# Designing a helical minibinder against a Pirellulaceae protein

The target is a carboxypeptidase regulatory-like domain-containing protein from Pirellulaceae, possibly just one domain of it.

Target sequence: MRIKALLGLTILTLLIGCGSGETKGLVTGQVQLDGTPVEMGQIFFEPLDGDSPVGVGVIDHGSFRIDCIPGSYKVVITGTRKIPGAPPISNIPGEEIEARESIIPKKYNRETTLQQEVVAGKQTIDFSLKK

Starting binder: DLLEILDKEEEIAEQFFPDDNDLFFAFKKLFKALKSELKRDDDDDDERRKLIKQLLKQQKQYLKQLIYEKLQRQQ

A model of the two together, with the target as the first chain:
């Protein structure tokens, strides 16, 4: 009698888990450090449960977009800015690149404690970081 | 082919840079994201291609910056 009810719950649980994986979260937003948009960087949504792919976005003038599976994520942010007054690096004409420095504190990158829940559909999520 | 090139770039970069370098940390994260995107058999749409192009561009920038910093420190 009670064994049939237990089997029913198990089957229902499996069906629920099987049917929900196709809807994506479409996350856009802004990343600022001390109120200034992060000019260039990356933002990573690393799944806390370990089954989903890592979500990745490019930060461009503060703006980012990540498409990922709904779930709970650890957030890693990296970013750079132009070094004021620094000359271009590389002395090869036409191949100079802008000298840049990393600006994101460790508490938001390698030692991040940022977490974010992502739901299905479009959502705006902003990150206001402090040094 | 591209994955093989990326693997060689990471191997070379690990020989030259300490684990606590912030640019190298970002480079490694970017490398893992690129490999993951290149291995996906999902939809190959314009947004995915745009993302891969942007990640490759940033990886090249980080690698050049890392190499430049290493050469400056060897003086």
């Amino acid at each position: 009698m009670r064994i049939k009810a237990l089997l029913g719950l198990t089957i229902l649980t499996l069906l629920i888990g099987c049917g929900s994986g196709e809807t994506k979260g479409l996350v856009t937003g802004q990343v600022q450090l001390d109120g200034t948009p992060v000019e260039m960087g990356q933002i990573f949504f690393e799944p806390l449960d370990g089954d989903s792919p890592v979500g990745v976005g490019v930060i461009d003038h503060g703006s980012f977009r990540i498409d990922c599976i709904p779930g709970s994520y650890k957030v890693v942010i990296t970013g750079t800015r132009k070094i004021p007054g620094a000359p271009p690096i590389s002395n090869i004409p036409g191949e100079e690149i802008e000298a840049r420095e990393s600006i994101i504190p460790k508490k938001y990158n390698r030692e991040t404690t940022l977490q974010q829940e992502v739901v299905a559909g479009k959502q705006t999520i902003d990150f206001s970081l402090k040094k | 082919d591209l994955l093989e090139i990326l693997d060689k770039e990471e191997e070379i970069a690990e020989q030259f840079f300490p684990d606590d370098n912030d640019l190298f940390f970002a480079f490694k994260k970017l490398f893992k994201a690129l490999k993951s995107e290149l291995k996906r058999d999902d939809d190959d749409d314009d947004e995915r291609r745009k993302l891969i192009k942007q990640l490759l561009k940033q990886q090249k920038q980080y690698l050049k910056q890392l190499i430049y910093e290493k050469l400056q420190r060897q003086q």

The 75-residue binder lays its second and third helices across the target's strands and neighbouring loops. On helix 2, F25 rests against target V76, N109 and R110, while D22 and K29 form salt bridges with target R110 and E46. Helix 3 runs from target R65, past V58 and Q42, to the loop carrying I89 and I97.

All structures and outcomes here come from a structural model and are plausible but untested predictions. Each round mutates the parent, the best design so far.

## Helix 2 and its flanks

Round 1 combines D19→R, F25→D and E47→A. Predicted binding is much weaker, and the model finds no reliable placement for the binder. In the parent, D19 grazes target R110, F25 supplies an aromatic contact, and E47 pairs with target R65. Charge repulsion, lost packing and a lost salt bridge could each contribute.

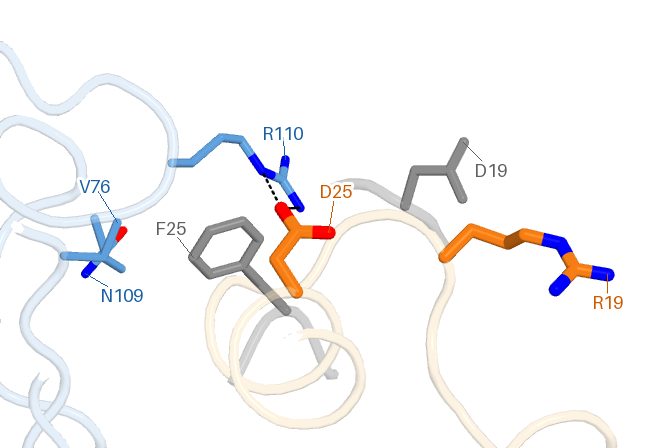
F25→D and D19→R beside target V76, N109 and R110, with old side chains gray, new ones orange and target residues blue. Each close-up shows one of several predicted models, with close polar atoms joined by dashes; the description keeps to bonds found in a majority of the models.

Round 2 makes S36→Q in helix 2, and predicted binding is stronger. The short serine has no lasting contact with the target. Glutamine reaches target P53 and V54 and hydrogen-bonds to the V54 backbone, so its extra length and amide tip probably explain the gain. This variant becomes the parent.

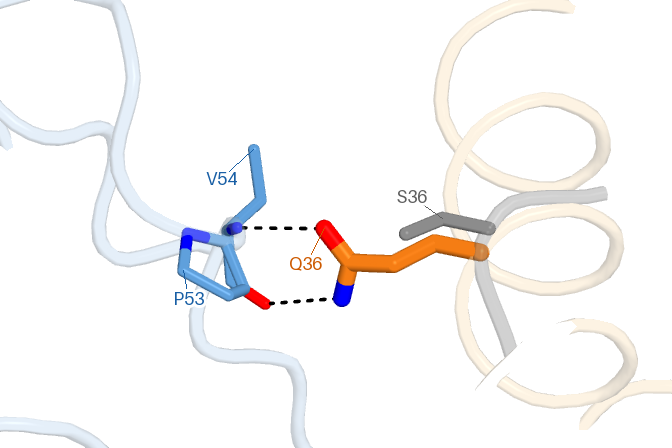
S36→Q with target P53 and V54.

Round 3 tests F25→D alone. Predicted binding is far weaker, with no dependable pose. The parent's ring lies against target V76, T78, N109 and R110. Aspartate might seem a good partner for that arginine, but it is short and costly to shield from water, which suggests the site needs nonpolar bulk. This mutation could by itself account for round 1.

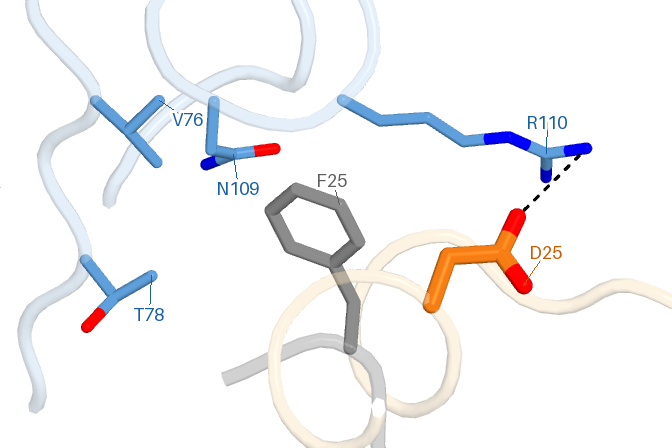
F25→D with target V76, T78, N109 and R110.

## Helix 3 across the strands and loops

Round 4 brings L55→F, Q58→M and E69→P, all in helix 3. Predicted binding weakens sharply, and the binder's position becomes uncertain. Phenylalanine may crowd target V56 and V58, where leucine sits. Methionine cannot reproduce glutamine's hydrogen bonds to target Q42 and the G41 backbone. E69 only brushes target R100, but proline can disrupt a helix. Any of these could be responsible.

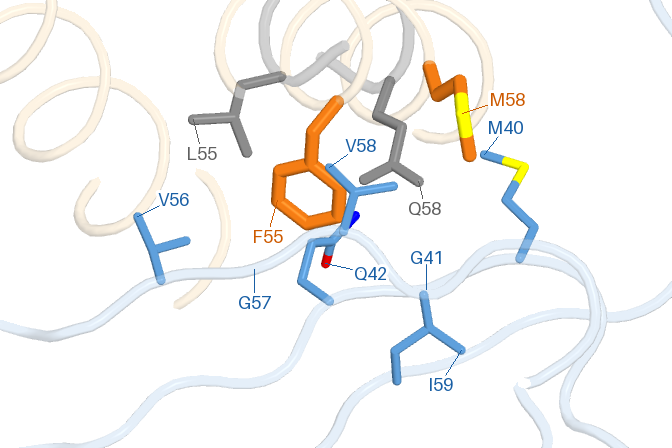
Q58→M and L55→F, overlaid on the parent's pose, with target M40, G41, Q42 and V56 to I59.

Round 5 pairs L30→M with K64→Q, giving stronger predicted binding. Methionine leans on target Q42 as leucine does. Position 64 gives up a salt bridge with target E95, keeps I97, and gains contact with I92 and hydrogen bonds to N91 and the E95 backbone. Binder K60 takes over the salt bridge, while a few contacts elsewhere lapse. The closer hold on the loop is a plausible cause, though neither mutation is tested alone. Both are carried forward.

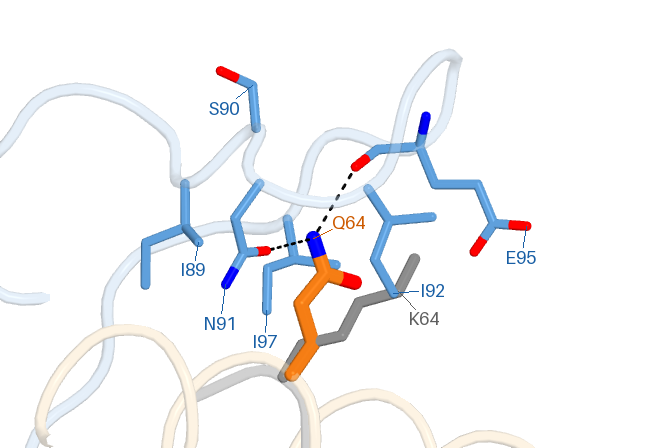
K64→Q with target I89 to I92, E95 and I97.

With Q58→R and Q65→N in round 6, predicted binding is about the same. Arginine keeps target M40 and the G41 backbone bond, exchanging the Q42 bond and V58 contact for a bond to the I59 backbone. Asparagine still bonds to the backbone of target R100 but no longer packs against that residue. The trades appear to balance, and the parent stays.

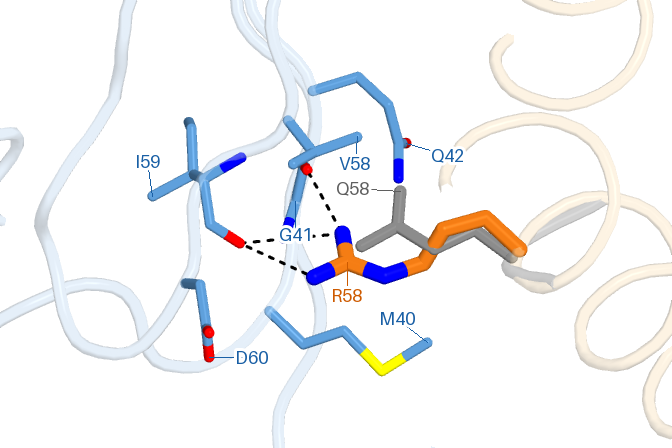
Q58→R with target M40, G41, Q42, V58, I59 and D60.

Round 7 introduces L23→K, A26→S and Q58→E. Predicted binding is much weaker, and no convincing complex emerges. L23 lies just within reach of target T80 and A26 sits against T78; both become more polar. Glutamate matches glutamine's shape but cannot donate a hydrogen bond to a backbone carbonyl, which may matter at target G41. The effects cannot be separated.

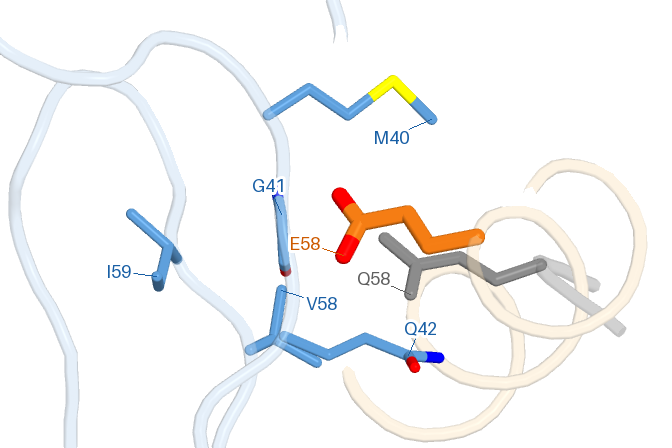
Q58→E with target M40, G41, Q42, V58 and I59.

In round 8, Q36→R and Q58→K leave predicted binding far weaker and the pose unresolved. Both replace glutamines that bond to target backbone, at V54 and G41 respectively. Since arginine is tolerated at 58 in round 6, positive charge there is an unlikely explanation by itself. Lysine's geometry or the change at 36 may be the problem.

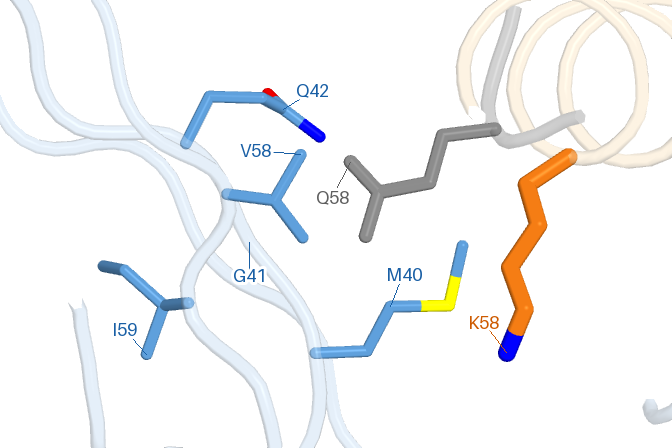
Q58→K, overlaid on the parent's pose, with target M40, G41, Q42, V58 and I59.

## The edges of the interface

Round 9 changes E47→H near the start of helix 3, and predicted binding is essentially unchanged. The salt bridge to target R65 disappears, but histidine lies against both R65 and D67, and binder L51 gains target G57. The ion pair seems replaceable. The parent keeps glutamate.

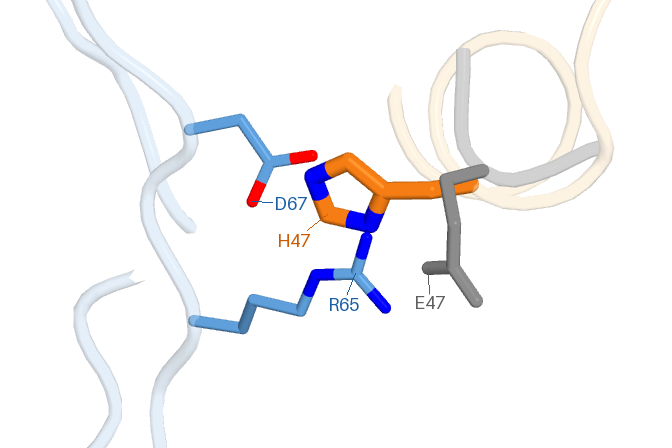
E47→H with target R65 and D67.

Round 10 applies R40→M, Q64→R and Q65→E. The result is much weaker predicted binding, without a trustworthy pose. Removing the binder's loop arginine should ease repulsion from target K24. However, the replaced glutamines bond to target N91 and the backbones of E95 and R100, and charged substitutes may fit those sites poorly.

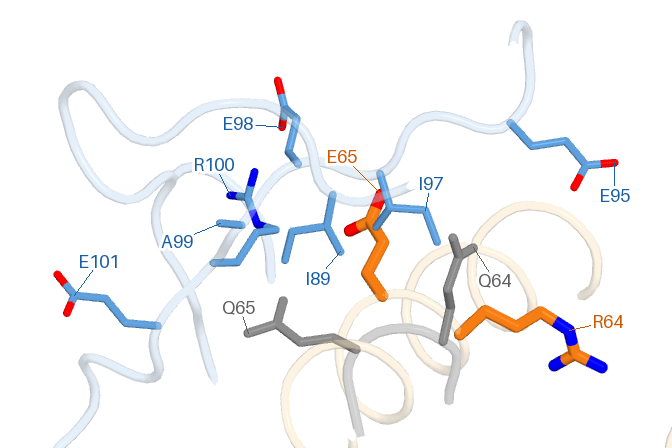
Q65→E and Q64→R with target I89, E95 and I97 to E101.

Round 11 tries L55→M with Q65→Y, and predicted binding is weaker. Methionine retains target V56 but loses V58. Tyrosine touches target M40, I97 and R100, at the expense of the I89 contact and the R100 backbone bond. Hydrogen bonds from binder Y62 and Q64 also lapse. The added packing apparently fails to repay these losses.

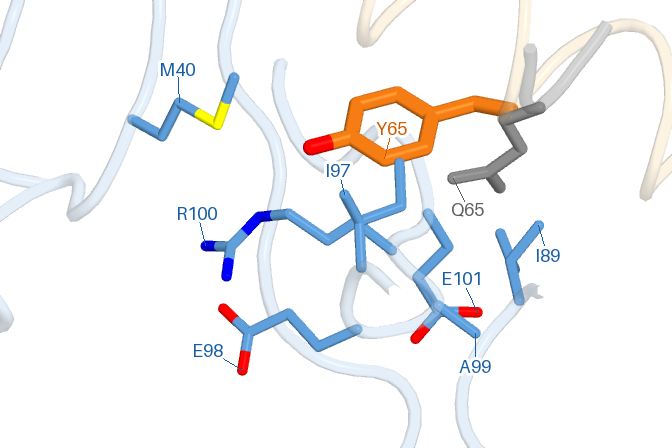
Q65→Y with target M40, I89 and I97 to E101.

## Both helices on the sheet

For round 12 the mutations are D20→N, L51→F and Y68→M. Predicted binding is far weaker. Position 20 still skims target R110, and 68 still meets I89. Phenylalanine at 51 extends from target V56 to V58, but the binder shifts, with L55 losing target V56 and F25 losing T78. The larger ring may displace established contacts, although it is not tested alone.

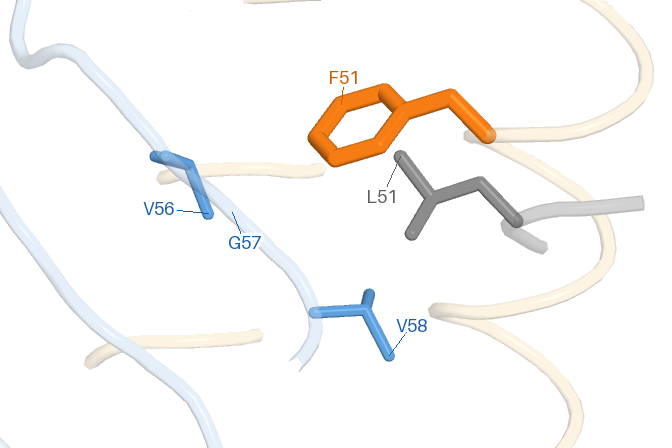
L51→F with target V56, G57 and V58.

Round 13 makes only M30→Y, which greatly weakens predicted binding. Methionine rests on target Q42, whereas tyrosine lies against F44, E46, V54 and V76 and hydrogen-bonds to E46. The binder moves, and F25 comes off target V76 and T78. The ring seems too large for the original arrangement: a residue can gain contacts while the whole interface suffers.

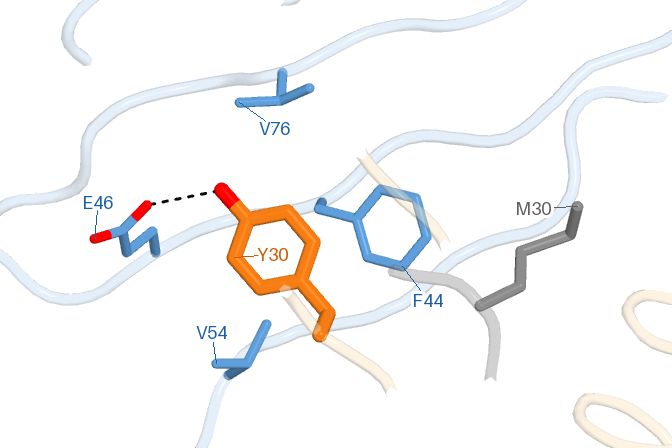
M30→Y with target F44, E46, V54 and V76, with the parent binder overlaid on the new pose.

## Helix 3 from the N91 loop to the strands

Round 14 combines K8→A and Q64→E, with no appreciable change in predicted binding. Position 8, in helix 1, has no steady target contact either way. Glutamate at 64 keeps a backbone hydrogen bond with target N91 and still meets I92 and I97. It loses glutamine's other hydrogen bonds and puts negative charge near target E95, so those bonds may matter less than they appear to. The parent stays.

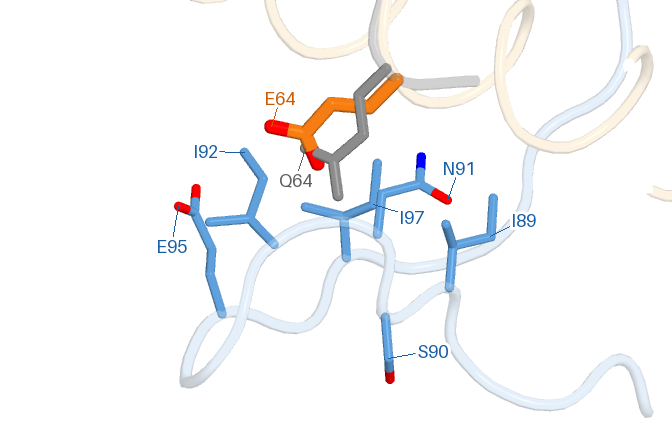
Q64→E with target I89 to I92, E95 and I97.

Round 15 joins E47→H, K60→Y and Q61→I. Predicted binding is stronger. Tyrosine replaces the salt bridge to target E95 with a hydrogen bond and lies against E95 and I97. Isoleucine keeps target I97 and adds M40, although binder Q64 loosens its hold on the loop. Histidine again meets target R65 and D67. Because E47→H alone is neutral in round 9, the gain probably comes from 60, 61 or both covering this nonpolar patch. All three enter the parent.

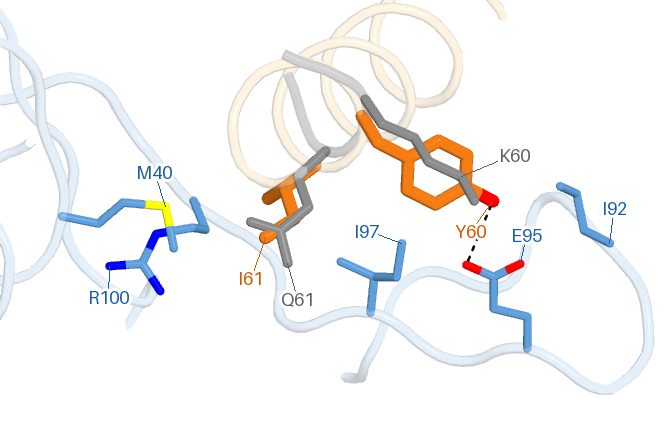
Q61→I and K60→Y with target M40, I92, E95, I97 and R100.

Round 16 tests Q58→H, and predicted binding holds about level. Histidine preserves the contacts with target M40 and V58 and the hydrogen bond to Q42. It lacks the G41 backbone bond, which therefore seems dispensable in this setting. Glutamine is retained.

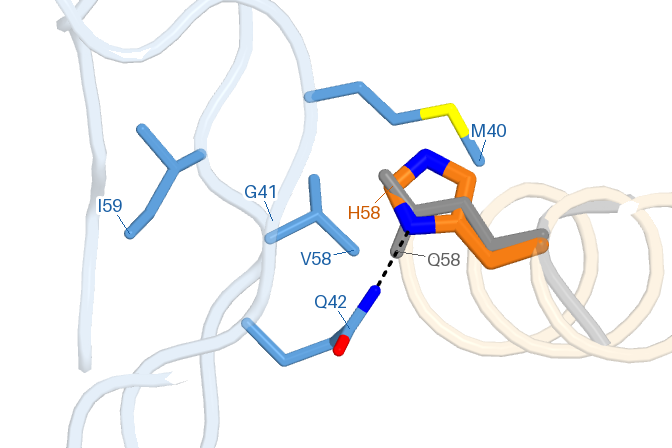
Q58→H with target M40, G41, Q42, V58 and I59.

Round 17 makes Q58→H together with Y68→N. Predicted binding again stays near the parent's. Histidine behaves as before, and asparagine still touches target I89, suggesting that position 68 does not need an aromatic ring. Neither mutation is kept.

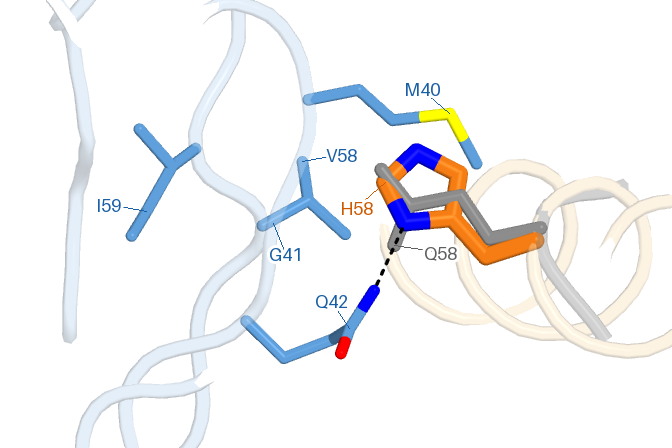
Q58→H in the double mutant, with target M40, G41, Q42, V58 and I59.

Round 18 makes L23→F, Y68→N and E69→Q. Predicted binding is much weaker, and the model cannot place the binder with confidence. Y68→N is tolerated in round 17, and E69 has no stable target contact. Suspicion falls on L23→F, whose ring may not fit where leucine meets target S102, but no variant isolates it.

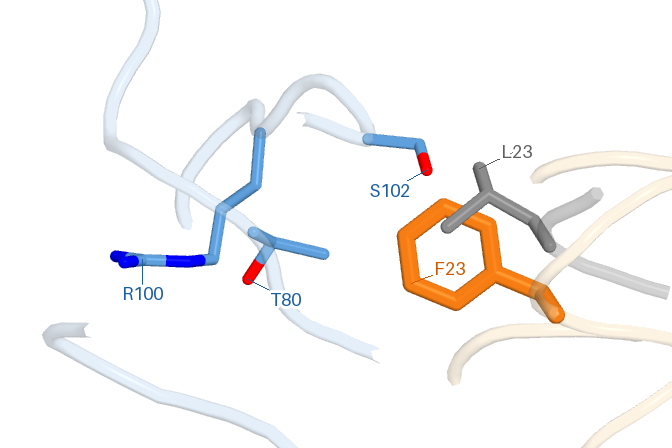
L23→F with target T80, R100 and S102.

## What the target wants

The best design comes from round 15 and carries L30→M, S36→Q, E47→H, K60→Y, Q61→I and K64→Q. Its predicted binding is much stronger than the starting design's, and the model is confident of its interface.

Final binder: DLLEILDKEEEIAEQFFPDDNDLFFAFKKMFKALKQELKRDDDDDDHRRKLIKQLLKQQYIYLQQLIYEKLQRQQ

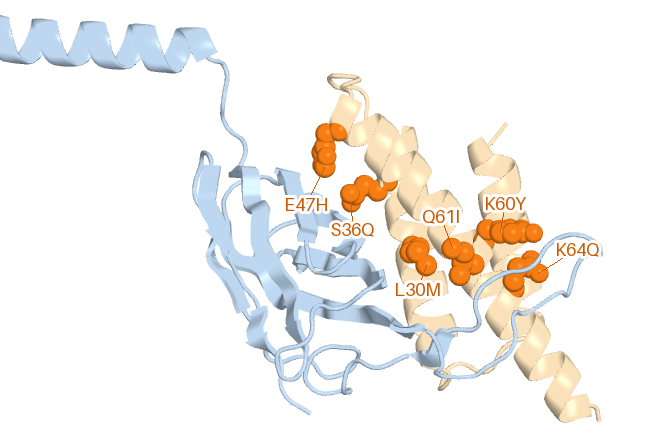
The whole final complex, with the target pale blue, the binder pale orange and side chains that differ from the start as orange spheres.

On helix 2, the predictions favor phenylalanine at 25 against target V76, T78, N109 and R110, a flexible nonpolar residue at 30, and glutamine at 36 to reach the target V54 backbone. Binder D22 and K29 keep their salt bridges to target R110 and E46, though neither is varied.

On helix 3, they favor leucines at 51 and 55 over target V56 to V58, and tyrosine at 60 with isoleucine at 61 around target I97. Position 58 suits glutamine, histidine or arginine, each able to hydrogen-bond to the target strands. Glutamine at 64 and an amide at 65 suit target N91 and the R100 backbone. Positions 47, 64 and 68 allow some variation.

The clearest mutations to avoid are aspartate at 25 and tyrosine at 30. Larger rings at 23, 51, 55 or 65, and proline at 69, also accompany weaker predicted binding, but only in combinations. Overall, the predictions favor side chains that reach nearby backbone or nonpolar surface without moving the helices.